# Mutating a minibinder against a dATP/dGTP diphosphohydrolase domain protein

The starting design is a 70-residue minibinder that lays its strand alongside a strand of its target, a dATP/dGTP diphosphohydrolase N-terminal domain-containing protein from an Actinomycetota bacterium. Every structure and binding outcome here is computed, not measured.

Target: MPEYGYTVIKKQIIYDDPKARRKFLSGKPDDYRGFEKHRKPHQSKSNPQLGYYWGLLVLEVTKALKALGWTVTVGRHRTSFEREWNQDDTHEWLKHNGARVGDAGENVTLSEHDLEQCSKFITNVLWICEHWLKMDIEKLKAKQPKEKDNE

Starting design: SEAPFQALLDRIIDAFAAEGQELVFFRPPGATTPRQLLRAAVDDFTFSGRAEKQSEPIRALFREAAELLQ

The predicted pose of the binder on its target:
Amino acid sequence: MPEYGYTVIKKQIIYDDPKARRKFLSGKPDDYRGFEKHRKPHQSKSNPQLGYYWGLLVLEVTKALKALGWTVTVGRHRTSFEREWNQDDTHEWLKHNGARVGDAGENVTLSEHDLEQCSKFITNVLWICEHWLKMDIEKLKAKQPKEKDNE
Amino acid sequence: SEAPFQALLDRIIDAFAAEGQELVFFRPPGATTPRQLLRAAVDDFTFSGRAEKQSEPIRALFREAAELLQ
């Protein structure tokens, strides 16, 4: 049975991995009937760092990249054009670069199920925000969720 | 000459289109020539998780592009 973690923000559900949920739904016929069960996540399986990443970091990095003049190029039918950034573009950019540099080392990946890898990846994203993008890192860190039981 | 770089970029675009896809990559500020665009596409392909999801024909074209850019 699939499980999709989420956070409620402004009375809306924000899924931790919206692509996984869309993929599950895309495999269902139009008349599919099912049930959803909503429960608090197991404390060891909840990852608020993903909400921080998708809900804040990706958005702020998108703004910074656009301000610096980065663009997305799309090639189709032997032509190319630039299009608006979306959050998936920024995520792919951060995956590309966050795995290669920063204080948490190299070859770090964003992981839904490995809290240490997720924390390392976010550390590298924050390093990029500070040193490449020149963002206000103290503001970003102040909004980062704390590990409540490991302080 | 920029012609070999543009020709290979066109072949890559055509390969994506043949599979019902679009070539999408990040353009750094100031990248305007076919060589620069091909380099940006190769870098994006090489260092992202997208390469693992592509067919062998597409991956082969990117290997050819990396050789041309050396």

Binder L23, F25 and R27 form backbone hydrogen bonds with target G75, T73 and T71, respectively. Binder F26 sits among target W70, V72, W85, D89, E92 and W93, and the following loop brings P28 and P29 against W70. Salt bridges join binder D14, E22 and R27 to target R78, R76 and E82, while binder F47 reaches target H96 and R100.

Mutations are always in the binder, and each variant is built on and compared with the incumbent, the best design so far.

1. V to A at position 24, with D to A at position 44, scores far below the starting design. V24, on the binder's strand, rested against target V74, while D44 in the second helix only grazed target H96. The variant cannot be placed reliably. Lost hydrophobic bulk on the strand is a plausible cause, though the mutations are not separated.

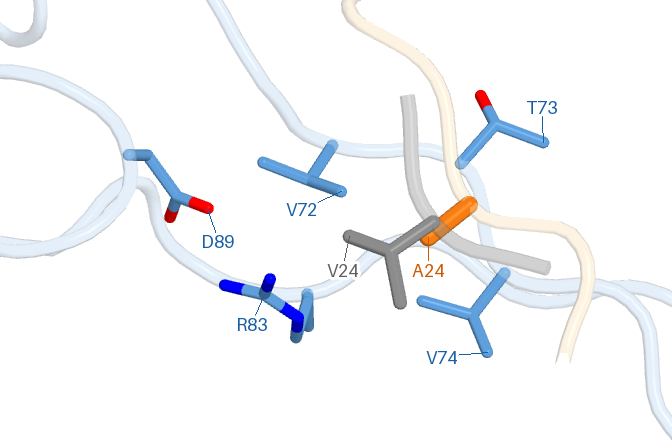
V to A at position 24 near target V72, T73 and V74, with the old side chain gray, the new one orange and target residues blue. Here and below, any dashes link polar atoms that lie close in one sampled model; only those that persist from model to model count as bonds in the text.

2. With L to M at position 23 and P to A at position 28, predicted affinity falls. L23 bonded to target G75 through its backbone, and P28 lay against target W70. Methionine can make the same backbone bond, but alanine lacks proline's ring and rigidity. With no dependable model of the complex, either could be responsible.

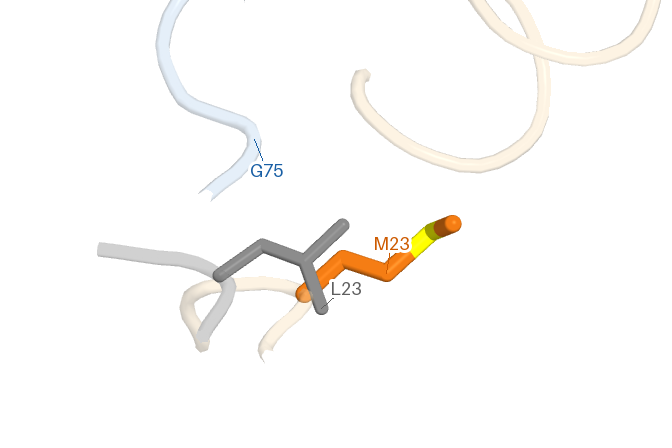
L to M at position 23, beside target G75.

3. V to Y at position 24 and F to N at position 25 are together expected to hurt badly. These strand residues touched target V74 and T73, respectively, and the variant's placement is uncertain. Tyrosine may be too large for valine's space, and asparagine generally suits strands poorly.

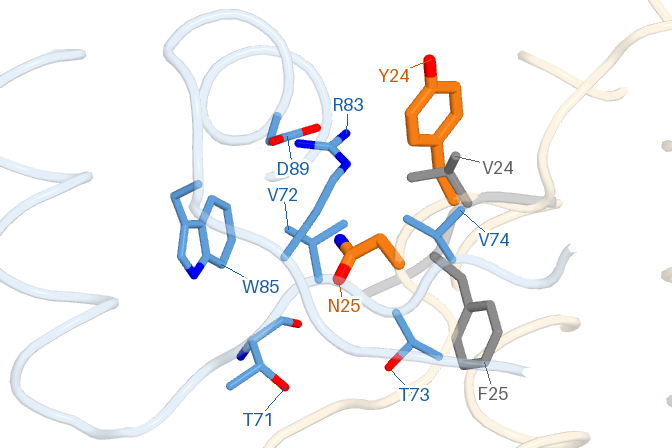
V to Y at position 24 and F to N at position 25, along target T71 to V74.

4. A to E at position 3, with D to E at position 43, scores above the starting design and becomes the incumbent. Position 3, in the first helix, stays off the target, and E43 gives up the faint touch D43 had with target H96. Binder S48 replaces F47 as the firm contact with H96. Glutamate suits helices better than aspartate, so the gain may be indirect; the contacts do not settle it.

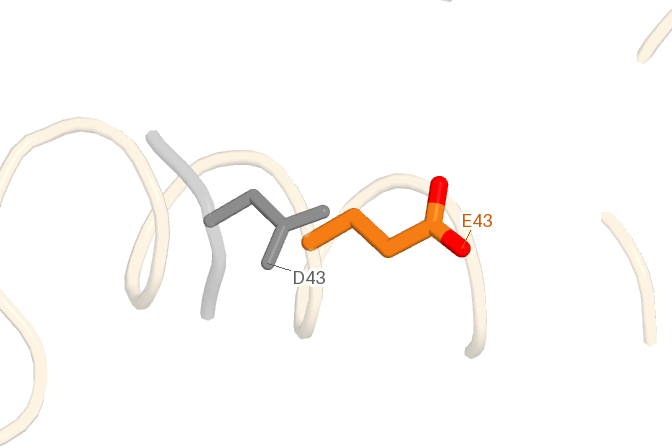
D to E at position 43, with no target residue close enough to draw.

5. Predicted affinity falls sharply with D to Q at position 14 and P to E at position 29. D14, in the first helix, formed a salt bridge with target R78, which neutral glutamine cannot do. P29 nestled against target L68, G69 and W70, a largely nonpolar patch unlikely to welcome glutamate. No convincing complex emerges to distinguish these explanations.

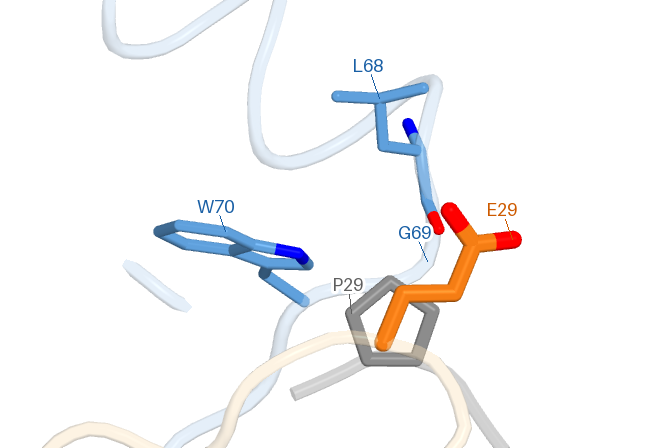
P to E at position 29, beside target L68, G69 and W70.

6. L to K at position 37 scores below the incumbent. L37, in the second helix, had no lasting contact with the target, and lysine just brushes target S80 and E82 without forming a salt bridge. The contacts do not explain the drop.

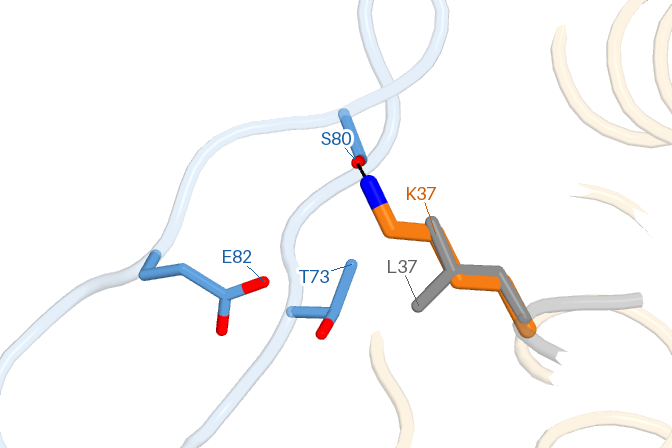
L to K at position 37, near target T73, S80 and E82.

7. F to L at position 26, with S to Q at position 48, is expected to hurt greatly. F26 filled the pocket lined by target W70, W85 and W93, and S48 lay against target H96. The variant finds no trustworthy position. Leucine probably fills an aromatic pocket less well, although the longer side chain at 48 could also interfere.

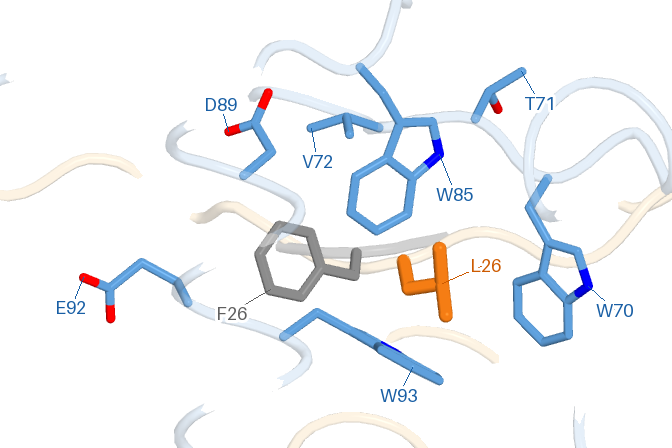
F to L at position 26, among target W70, V72, W85 and W93.

8. The pairing of L to M at position 23 and P to I at position 29 scores far below the incumbent. The backbone bond from L23 to target G75 and the fit of P29 against target L68 to W70 can no longer be modelled with confidence. Isoleucine stays nonpolar, so proline's shape may matter, but M23 was also present in variant 2 and remains a suspect.

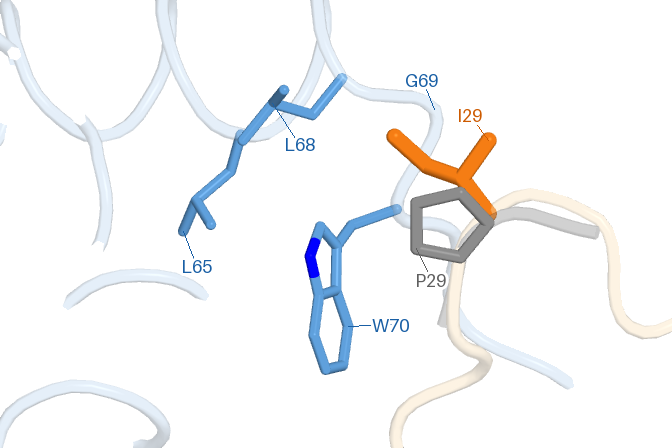
P to I at position 29, near target L65, L68, G69 and W70.

9. P to F at position 28 makes predicted affinity fall steeply. P28 leaned on target W70, and this mutation alone leaves the binding mode undefined. An aromatic partner for tryptophan is evidently not enough. As alanine also fared poorly in variant 2, the loop likely depends on proline's constrained backbone.

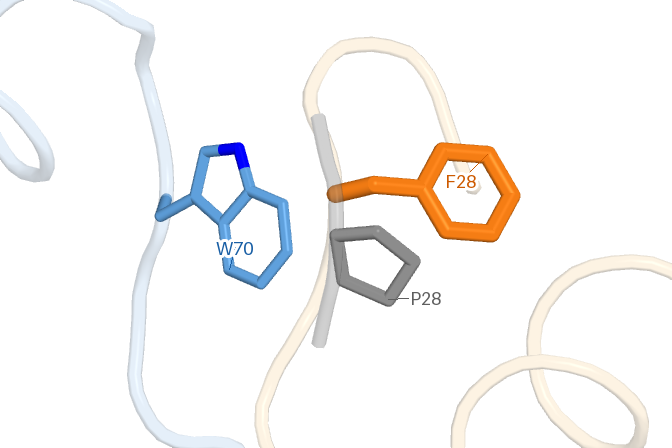
P to F at position 28, beside target W70.

10. L to F at position 37 scores far below the incumbent. L37 made no regular target contact, yet the variant cannot be positioned with any certainty. The rigid ring may disturb how the helix supports the binding strand, but no contacts establish that.

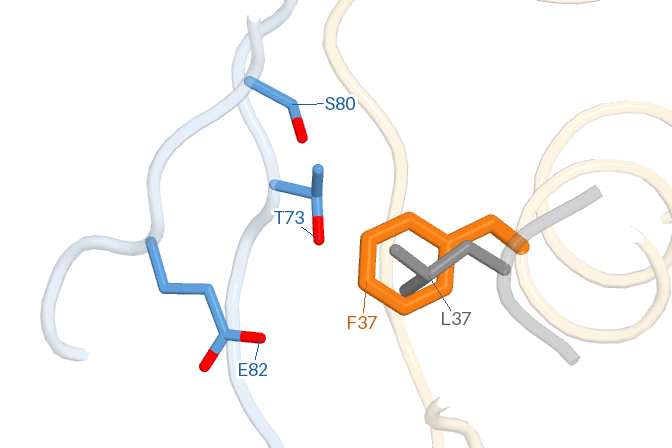
L to F at position 37, near target T73, S80 and E82.

11. I to T at position 13 and P to D at position 29 are expected to hurt severely. I13 reached from the first helix to target G75 and R76, while P29 covered target L68 to W70. Both mutations put polar groups where nonpolar side chains sat, which may explain why no reliable complex is predicted.

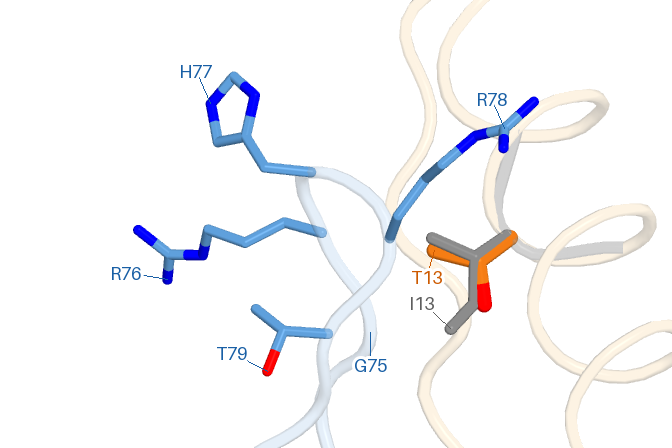
I to T at position 13, beside target G75 to T79.

12. F to S at position 25 scores about level with the incumbent and is not kept. Serine retains the backbone hydrogen bond to target T73 but loses the ring's contact with it. Nearby, binder R27 trades a hydrogen bond to target T71 for packing against T71 and V72, and binder F26 loses touch with V72. The backbone seems to matter more here than the side chain.

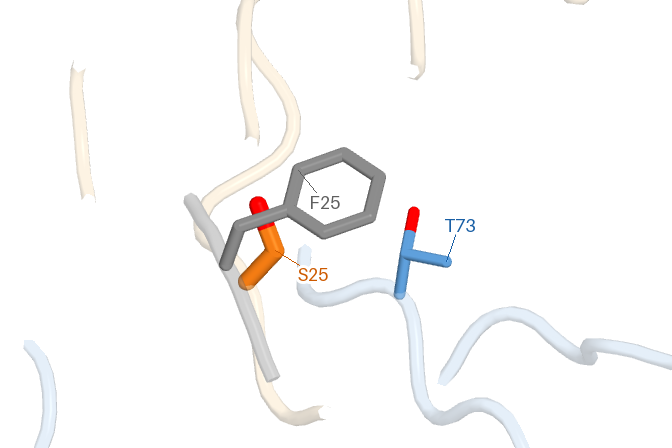
F to S at position 25, beside target T73.

13. With E to A at position 52, predicted affinity rises, and this variant becomes the incumbent. Neither side chain, in the loop after the second helix, makes a lasting target contact. Removing the charge might ease repulsion from the target's acidic D89 and E92 or alter the loop, but the contacts offer no explanation.

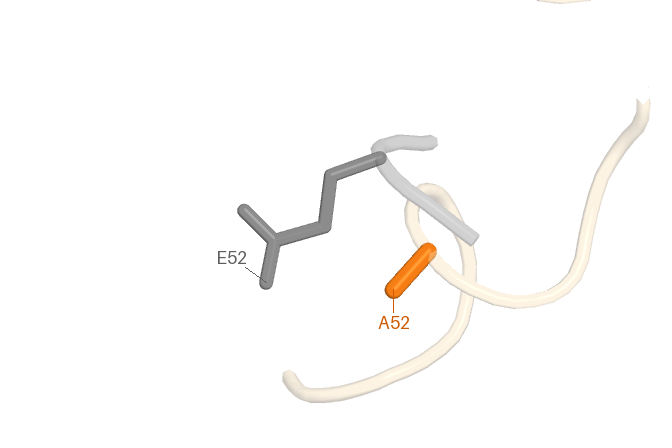
E to A at position 52, with no target residue close enough to draw.

14. D to T at position 14, with R to Q at position 27, scores far below the incumbent. D14 paired with target R78, and R27 paired with target E82 while hydrogen bonding to T71. Neither replacement is charged, and the binder's placement becomes unreliable. Losing the salt bridges is a likely cause, though their separate shares are unknown.

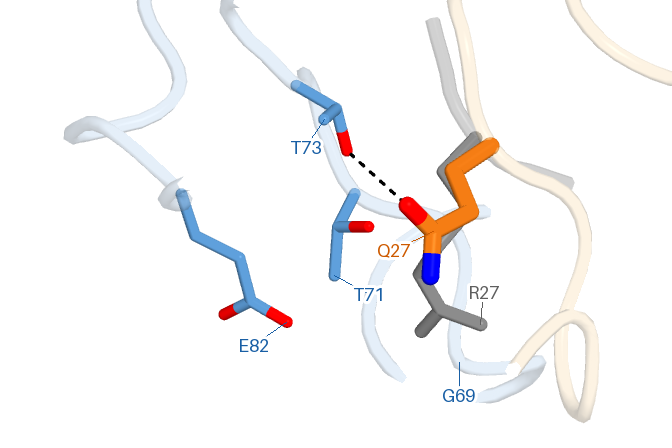
R to Q at position 27, near target T71, T73 and E82.

15. Predicted affinity falls a long way with F to I at position 26 and P to N at position 29. F26 occupied the target's tryptophan-lined pocket and P29 met target L68 to W70; the variant yields no credible arrangement. As with leucine earlier, an aliphatic side chain may be a poor substitute for the ring, but losing the proline confounds that reading.

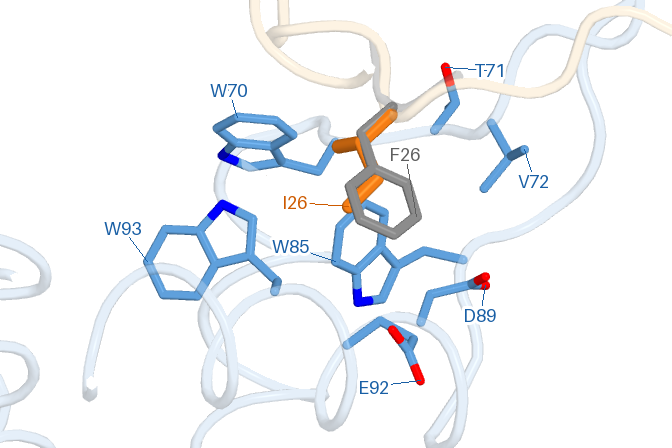
F to I at position 26, among target W70, V72, W85 and W93.

16. E to L at position 22 and F to L at position 25 are together expected to hurt. L22, just before the strand, still touches target V74 and R76 but cannot form the salt bridge. L25 keeps both kinds of contact with target T73. Binder D14 and V24 lose packing against target R78 and V74, while binder R50 gains target H96. Since position 25 tolerated serine, the lost charge is the likelier cause.

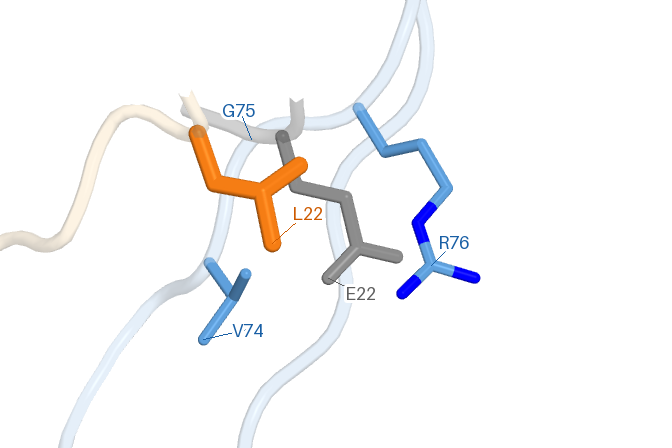
E to L at position 22, beside target V74, G75 and R76.

17. E to D at position 22, with L to K at position 37, scores above the incumbent and replaces it. D22 keeps the contacts with target V74 and R76, salt bridge included, on a shorter side chain. K37 again only skims target S80 and E82. Lysine alone scored lower in variant 6, which points toward aspartate, but that background lacked A52 and aspartate is never tried alone.

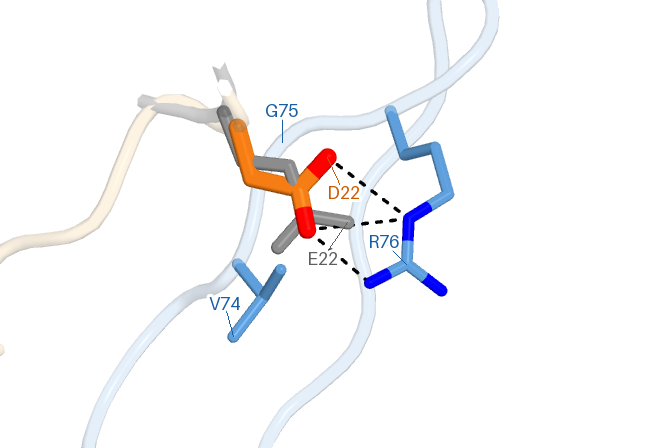
E to D at position 22, beside target V74, G75 and R76.

18. D to E at position 22, with F to R at position 47, is expected to hurt heavily. E22 keeps the salt bridge to target R76 but no longer packs against it. F47, in the second helix, lightly touched target H96 and R100, and arginine does likewise while also grazing N97. A positive charge near R100 may be unfavorable, or K37 may be tolerated only alongside D22.

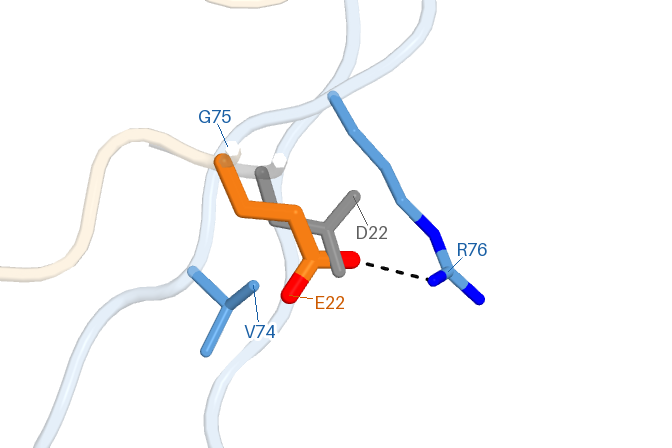
D to E at position 22, beside target V74, G75 and R76.

19. L to K at position 23 scores far below the incumbent. Lysine gains salt bridges to target D89 and E92 and touches V72, but it also approaches the like-charged R83. The backbone bond to target G75 passes from position 23 to binder D22, suggesting that the strand has slipped. Binder I13, D14 and D22 lose packing against target R76, R78 and V74, respectively. The new contacts apparently fail to repay that rearrangement.

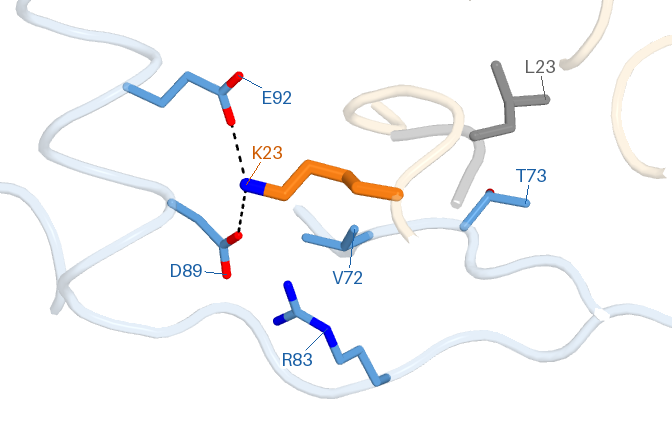
L to K at position 23, near target V72, R83, D89 and E92.

The best design overall is variant 17, which carries E3, D22, K37, E43 and A52. It scores far above the starting design, and its interface is predicted with confidence.

Final design: SEEPFQALLDRIIDAFAAEGQDLVFFRPPGATTPRQKLRAAVEDFTFSGRAAKQSEPIRALFREAAELLQ

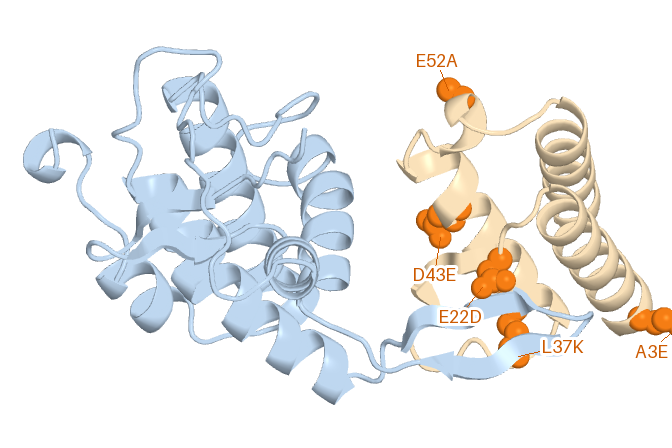
The final complex, with the target pale blue, the binder pale orange and side chains that differ from the start shown as orange spheres.

The predictions favor a binder strand that stays in register with target T71 to G75, through backbone bonds at positions 23, 25 and 27. They favor leucine at 23, phenylalanine at 26 for the tryptophan-lined pocket, and prolines at 28 and 29 against target W70. Around these belong a nonpolar I13 and complementary charges: D14 for target R78, an acid at 22 for R76, and R27 for E82. Position 25 can be as small as serine, while valine is the safest choice at 24. Many of these preferences rest on paired mutations and remain tentative.

The predictions argue against lysine at 23, phenylalanine at 28 or 37, and removing the salt bridges. The modelled gains come from leaving the central contacts intact while changing their surroundings: alanine at 52, the glutamates at 3 and 43 together, and aspartate at 22 paired with lysine at 37.